User: A glutamine on one of the target's strands lies within reach of all three CDR loops of this nanobody. The target is a tRNA_anti-like protein from a Saprospiraceae bacterium.

Target sequence: MKKILTFGLLIALLAGIYGYFQWNKPHKDTSKISADVVLDANDLLHAFESDESKANTQYLDKVIKVNGIIKQVENNESGKITLILATDGEMSSITCNFEPPAAKGLTQLRQGQQISIKGLCSGALMDDLMGNTVVLDRCSLAQK

Starting nanobody: EVQLVESGGGLVQAGGSLRLSCVASGITLKGNSLAWYRQPPGNERDWVATIGDGSTDYADSVKGRFTVSRDNAKNTLYLQMNSLEPEDTATYYCWDQDYDIWGQGTLVTVSS

A model of the two together, with the target as the first chain:
């Protein structure tokens, strides 16, 4: 009786651990996906600032290759890296989220470096106080 | 030999202007991503401005006062610095991103 209950608890624990890892598996990055759109960071941001509804129709859920200048490199927990690309406005940017393995080695990138990034457009965060940013997820480095 | 050589640094009073030059030899600057960085005395090297392929941007502290440009015919990168402040005192370096090479630096001192 006790041995059967102990094995049942172990099996349930292993199933829960397996289910947790399957649920938390990182999404595949965009490195092997062709970009749907290629444009500069300023053009992408300006499209959303101009008409967010129209920009969502054009760019939301598209893989975008964006060219820009690194404004900031943020080291996030769990090996994730966020690159912030500069745009013309003081409080505006393109936010590029990288997950492992695509995030490896990106800490060597520096502010002021020009870069090409491919990522899935998740839309924009538009705020008069906090600033405007277009968010790209599952990013990878791209060729110029 | 491949090298970048900065010039045009010196002593200038606050509110003044200065133009830095960065001349390349052994490589061509056309099409490359080029940048200016500066190292204030006793501090780390900070980004100033980048002129890339289709993109130009500046650190927030110099926006509106500094202008980066290039002259491909002269193989030269420029930094026009206006409305200089004592906080702009630093050794200024040019960087070619594509070749990953730096100049030797030119000292700019802004007096109050």
């Amino acid at each position: 009786m006790k041995k059967i209950l102990t094995f049942g608890l172990l099996i349930a624990l292993l199933a829960g651990i397996y289910g947790y890892f399957q649920w938390n598996k990182p999404h595949k990055d965009t490195s092997k996906i062709s970009a749907d759109v290629v444009l500069d960071a300023n053009d992408l941001l300006h499209a959303f600032e101009s008409d967010e509804s129209k920009a969502n129709t054009q760019y939301l859920d598209k893989v975008i290759k964006v060219n820009g200048i690194i404004k900031q490199v943020e080291n996030n927990e769990s090996g994730k890296i966020t690159l912030i690309l500069a745009t013309d406005g003081e409080m505006s940017s393109i936010t590029c989220n990288f997950e492992p393995p695509a995030a490896k080695g990106l800490t060597q990138l520096r502010q002021g470096q020009q870069i090409s990034i491919k990522g899935l457009c998740s839309g924009a965060l538009m705020d008069d106080l906090m600033g405007n940013t277009v968010v790209l997820d599952r990013c990878s480095l791209a060729q110029k | 030999e491949v090298q970048l050589v900065e010039s045009g640094g010196g002593l200038v009073q606050a509110g003044g202007s200065l133009r830095l030059s960065c001349v390349a030899s052994g490589i061509t600057l056309k099409g490359n991503s080029l940048a200016w960085y500066r190292q204030p005395p006793g501090n780390e090297r900070d980004w100033v401005a980048t002129i890339g392929d289709g993109s130009t941007d500046y650190a927030d502290s110099v926006k509106g006062r500094f202008t980066v440009s290039r002259d491909n015919a002269k193989n030269t990168l420029y930094l026009q610095m206006n409305s200089l402040e004592p906080e702009d005192t630093a050794t200024y370096y040019c960087w070619d991103q594509d070749y990953d090479i730096w100049g030797q630096g030119t000292l700019v001192t802004v007096s109050s």

How does the binder sit?

Model: All structures and binding outcomes here are computed, not measured. With each chain numbered sequentially, that glutamine is the target's Gln114. The binder's CDRs and framework residues Tyr37 and Trp47 cover the target's Arg110 to Gln114 stretch and nearby Ile69. Each step makes one swap in the parent, the best design so far.

User: The binder's Ser55, in CDR2, rests against target Ile69. What outcome would you anticipate for S55I?

Model: A predicted decline, with no reliable pose. Pairing isoleucines sounds attractive, but this loop position may need something small or polar.

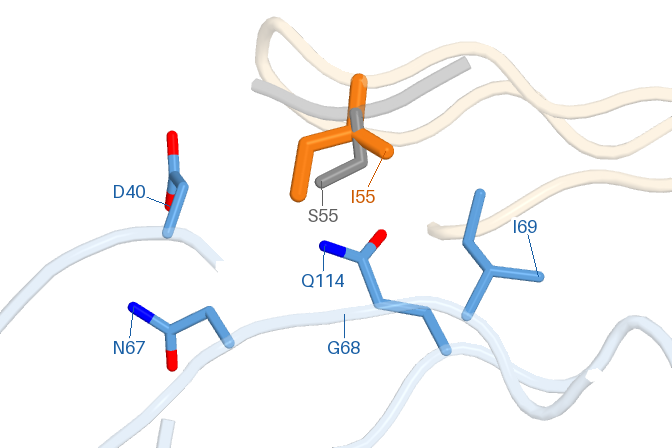
S55I overlaid on the parent's pose near target Ile69 and Gln114, with the old side chain gray, the new one orange and target residues blue. Dashes in these pictures mark polar contacts in a single prediction; the discussion ignores those that don't recur across predictions.

User: The binder's Asp100, in CDR3, has no lasting target contact. True or false: D100Y and the parent bind about equally in the model.

Model: False; the variant is predicted to bind worse, and its placement is uncertain. Losing a negative charge near target Arg110 might matter, though no contact establishes this.

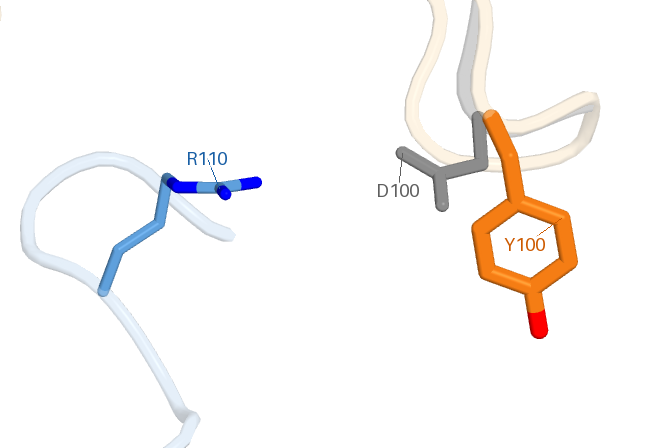
D100Y overlaid on the parent's pose, with target Arg110.

User: The binder's Trp95, in CDR3, lies against target Arg110 and Gln113. Is W95R beneficial, detrimental or neutral?

Model: Detrimental, by prediction, with no dependable pose. The swap removes a broad ring that probably supports both target side chains, and brings positive charge toward Arg110.

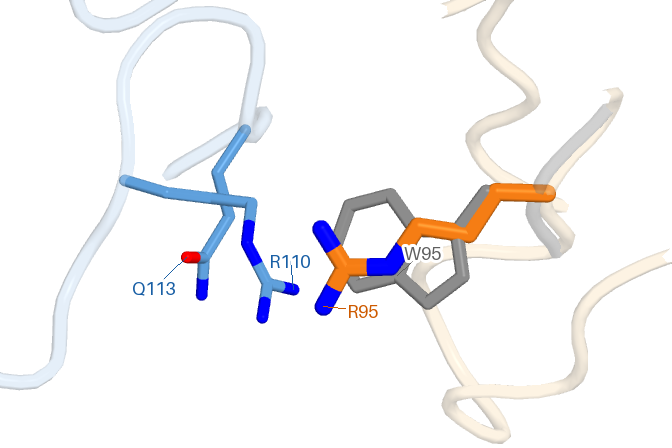
W95R overlaid on the parent's pose, with target Arg110 and Gln113.

User: The binder's Asp98, also in CDR3, holds no steady contact. Does D98N leave affinity intact?

Model: No, predicted affinity drops and the pose becomes uncertain. Asparagine keeps the shape without the charge, so attraction to nearby target Lys144 may be what is lost.

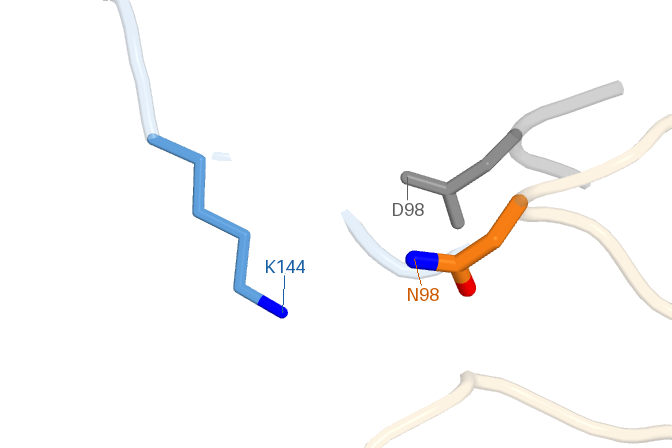
D98N with target Lys144.

User: The binder's Gly52, in CDR2, only grazes target Gln114. Tell me what G52W does to affinity.

Model: It raises predicted affinity. Trp52 spreads across target Asp40, Asn67, Gly68, Ile69 and Gln114, and binder Lys63 gains a hydrogen bond to the target's Gly89 backbone. The added coverage seems to outweigh the loss of hydrogen bonds from binder Ser33 and Asp53 to Gln114. This variant becomes the parent.

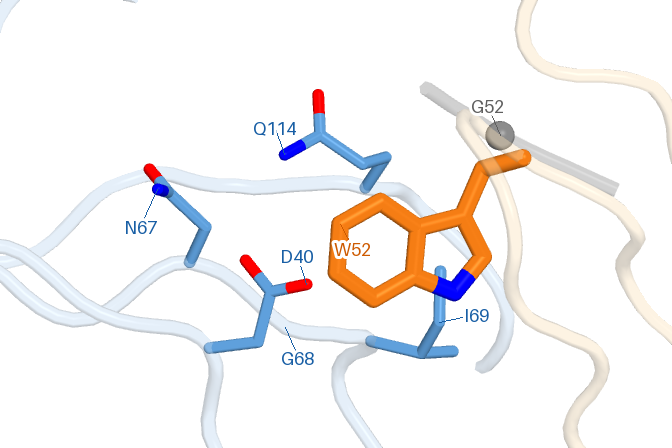
G52W with target Asp40, Asn67, Gly68, Ile69 and Gln114.

User: With Trp52 covering that patch, what would you anticipate from W52I?

Model: A large predicted decline, with no trustworthy pose. Isoleucine is hydrophobic too, but its branched shape may fit poorly where the flat ring lies.

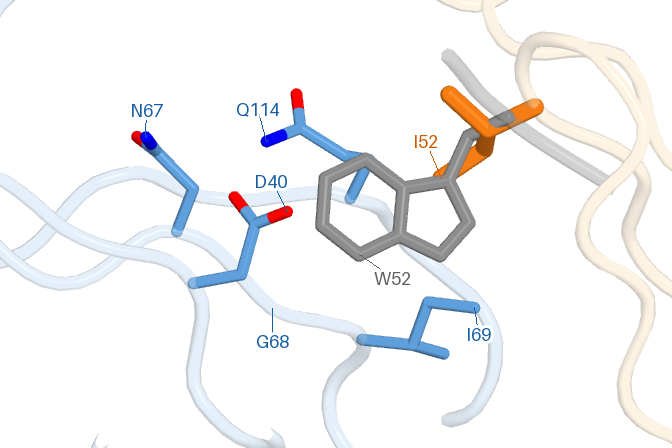
W52I with target Asp40, Asn67, Gly68, Ile69 and Gln114.

User: The binder's Gln97, in CDR3, touches target Gln113 and Gln114 and hydrogen-bonds to the latter's backbone. True or false: Q97H binds about as well as the parent.

Model: False; it is predicted to bind far worse, and no convincing pose emerges. Histidine can form hydrogen bonds, but probably cannot match the reach of glutamine's flexible amide.

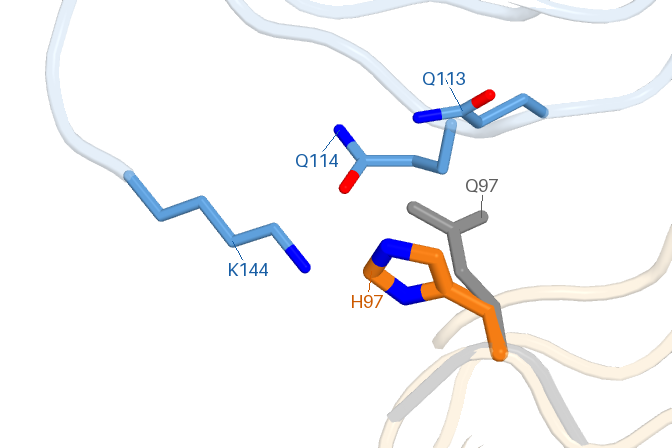
Q97H overlaid on the parent's pose, with target Gln113, Gln114 and Lys144.

User: Back to the binder's Trp52, lying on the patch around target Gly68. Which label suits W52L: beneficial, detrimental or neutral?

Model: Strongly detrimental in the prediction, again without a settled pose. Moving the branch point doesn't help, which suggests that hydrophobic bulk alone is insufficient. The parent keeps Trp52.

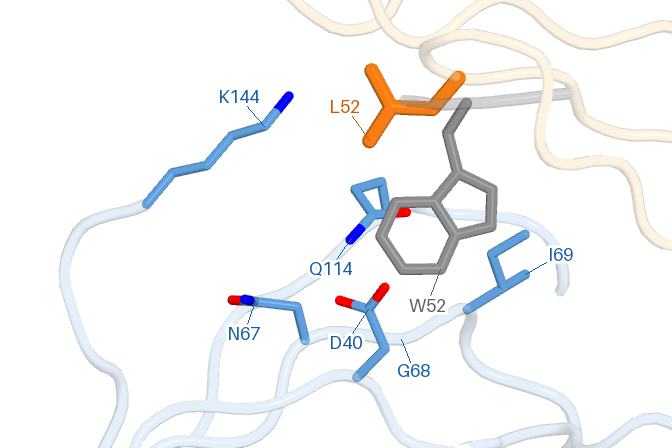
W52L with target Asp40, Asn67, Gly68, Ile69, Gln114 and Lys144.

User: The binder's Asp57, in CDR2, sits against target Ile69 and Ala86. Does D57Y leave affinity intact?

Model: No, predicted affinity actually increases. Tyr57 meets the same nonpolar residues, which probably suit a ring better than a carboxylate. The gain comes even though binder Trp52 slips off target Asp40 and Gly68, and binder Asp53 approaches the similarly charged Asp40. D57Y joins G52W in the parent.

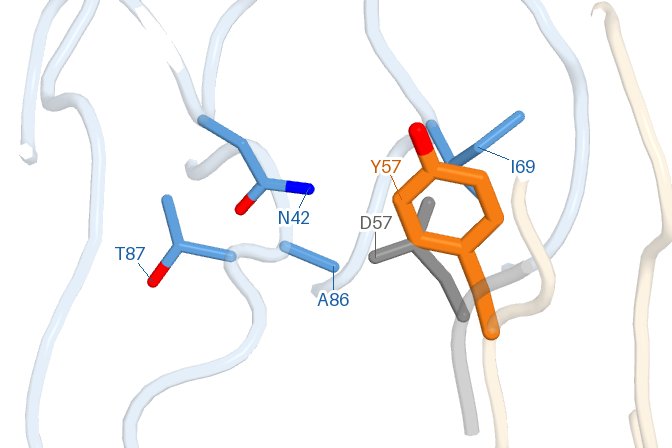
D57Y with target Asn42, Ile69, Ala86 and Thr87.

User: The binder's Thr50, in CDR2, touches target Ile69 and hydrogen-bonds to the Gly112 backbone. What does T50R do to affinity?

Model: It sharply lowers predicted affinity, leaving no reliable pose. A long, charged side chain is probably a poor substitute for a small hydroxyl held so close to the target's backbone.

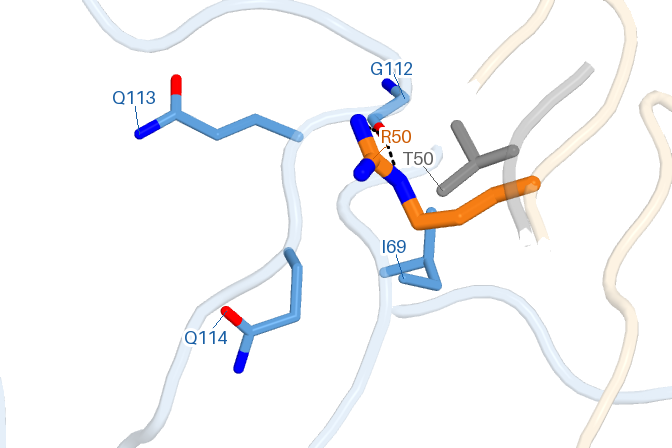
T50R with target Ile69, Gly112, Gln113 and Gln114.

User: Starting from the same Thr50 and its contacts with target Ile69 and Gly112, what would you anticipate for T50I?

Model: A steep predicted decline. Ile50 still meets Ile69, and binder Trp52 regains target Gly68, but the hydrogen bond to Gly112 is gone. Both replacements are larger than threonine and lack its hydroxyl, so either feature could matter.

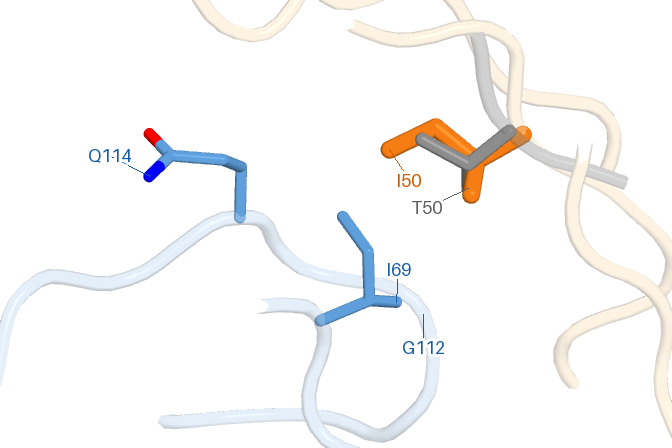
T50I with target Ile69, Gly112 and Gln114.

User: The binder's Trp95 still lies against target Arg110 and Gln113. True or false: W95D and the parent bind about equally.

Model: False; predicted binding is far worse. Binder Asp95 and Asp100 both form salt bridges with Arg110, and binder Gln97 gains a hydrogen bond to the target's Gly112 backbone. However, Gln97 stops nestling against Gln113 and Gln114, and binder Tyr37 loses its packing with Arg110. Since either charge at position 95 fares poorly, the ring's surface seems to be what counts.

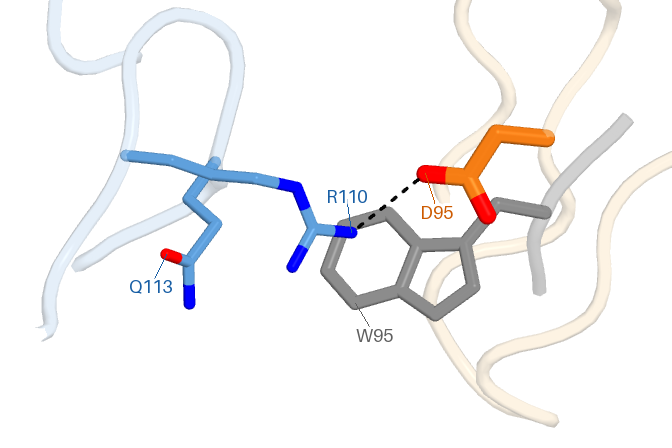
W95D with target Arg110 and Gln113.

User: In this parent, the binder's Trp52 touches target Asn67 and Gln114. Is W52V beneficial, detrimental or neutral?

Model: Neutral, by prediction, so Trp52 stays. Val52 touches only Gln114, while binder Asp53 moves away from target Asp40, perhaps offsetting the lost contact. The contacts don't explain why valine is tolerated when isoleucine and leucine are not, though those swaps were made in a parent without Tyr57.

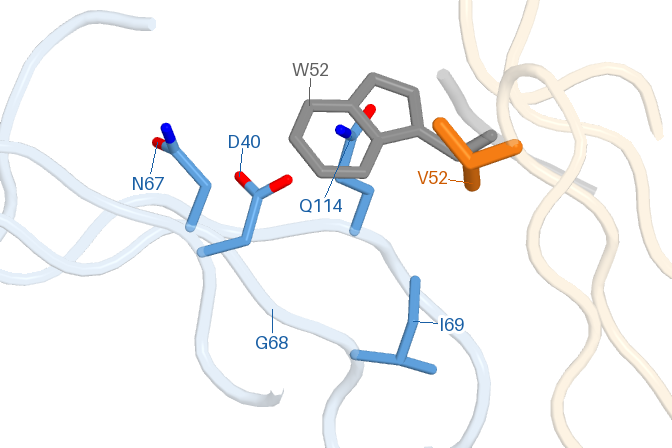
W52V with target Asp40, Asn67, Gly68, Ile69 and Gln114.

User: The binder's Ser33, in CDR1, now only brushes target Gln114. Does S33F leave affinity intact?

Model: No, predicted affinity drops heavily and the binder finds no clear pose. A phenyl ring is probably too large for the space beside Gln114.

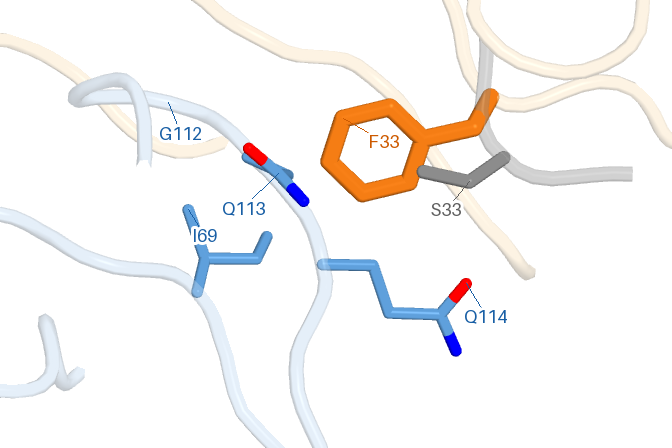
S33F with target Ile69, Gly112, Gln113 and Gln114.

User: Next door, the binder's Asn32 makes no persistent target contact. Tell me what N32D does to affinity.

Model: It leaves predicted affinity about unchanged, and the swap isn't kept. Asp32 also stays clear of the target, so its charge apparently has little to act on.

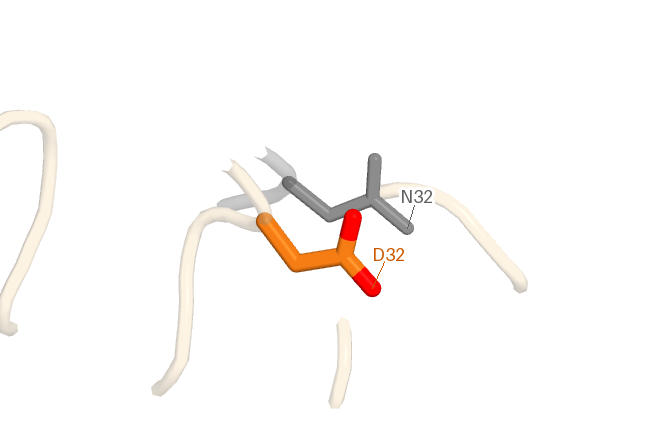
N32D, with no target residue close enough to draw.

User: Return to the binder's Ser33 and its glancing contact with target Gln114. What would you anticipate from S33T?

Model: A predicted improvement. Thr33 settles against Gln114, and binder Trp52 regains target Gly68. The extra methyl group probably fills a gap too small for phenylalanine. This swap is kept.

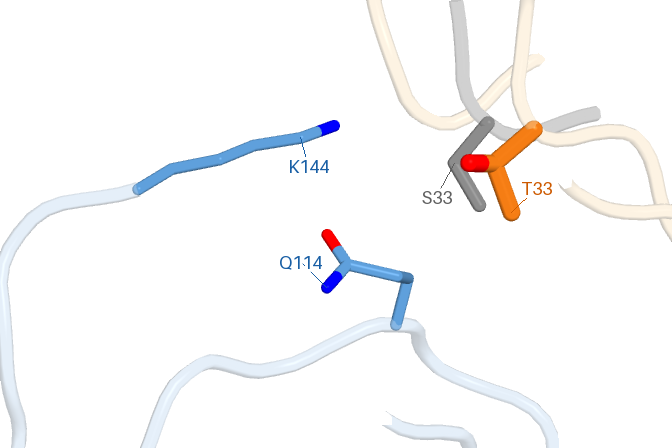
S33T with target Gln114 and Lys144.

User: Which design comes out best overall?

Model: The one carrying S33T, G52W and D57Y. It is predicted to bind far better than the start, with a confidently modelled interface.

Final nanobody: EVQLVESGGGLVQAGGSLRLSCVASGITLKGNTLAWYRQPPGNERDWVATIWDGSTYYADSVKGRFTVSRDNAKNTLYLQMNSLEPEDTATYYCWDQDYDIWGQGTLVTVSS

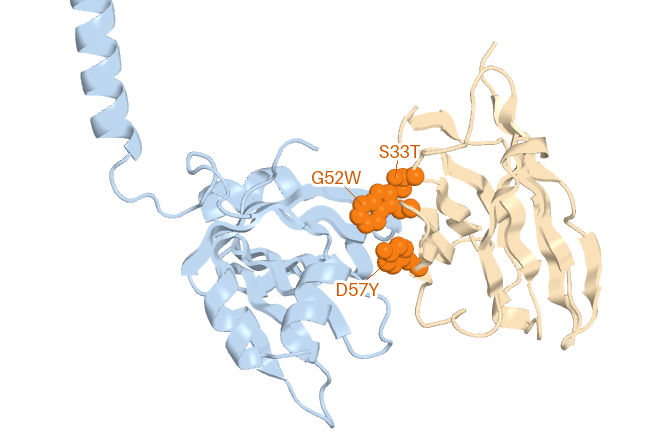
The whole final complex, with the target pale blue, the binder pale orange and side chains that differ from the start as orange spheres.

User: So what does this target want from a binder?

Model: The predictions favor aromatic surfaces around precisely placed polar groups. The binder's Trp95 and Tyr37 lie against target Arg110, Trp47 and Tyr57 cover target Ile69, and Trp52 spans the patch around target Gly68, although valine does about as well there with Tyr57 present. In the final model, Tyr57 also hydrogen-bonds to target Asn42.

The binder's Tyr37, Thr50 and Gln97 hydrogen-bond to the target's backbone at Gln111, Gly112 and Gln114, respectively, and compact Thr33 fits beside Gln114. At the rim, acidic residues look useful: binder Asp98 pairs with target Lys144, and binder Asp60 with target Lys71. Like charges remain close between binder Asp53 and target Asp40, and between binder Lys63 and target Lys71.

In the binder, the predictions argue against bulky side chains at 33, 50 and 55, isoleucine or leucine at 52, histidine at 97, and the tested replacements of Asp98 and Asp100. They also disfavor trading Trp95 for a charge, even one that makes a salt bridge.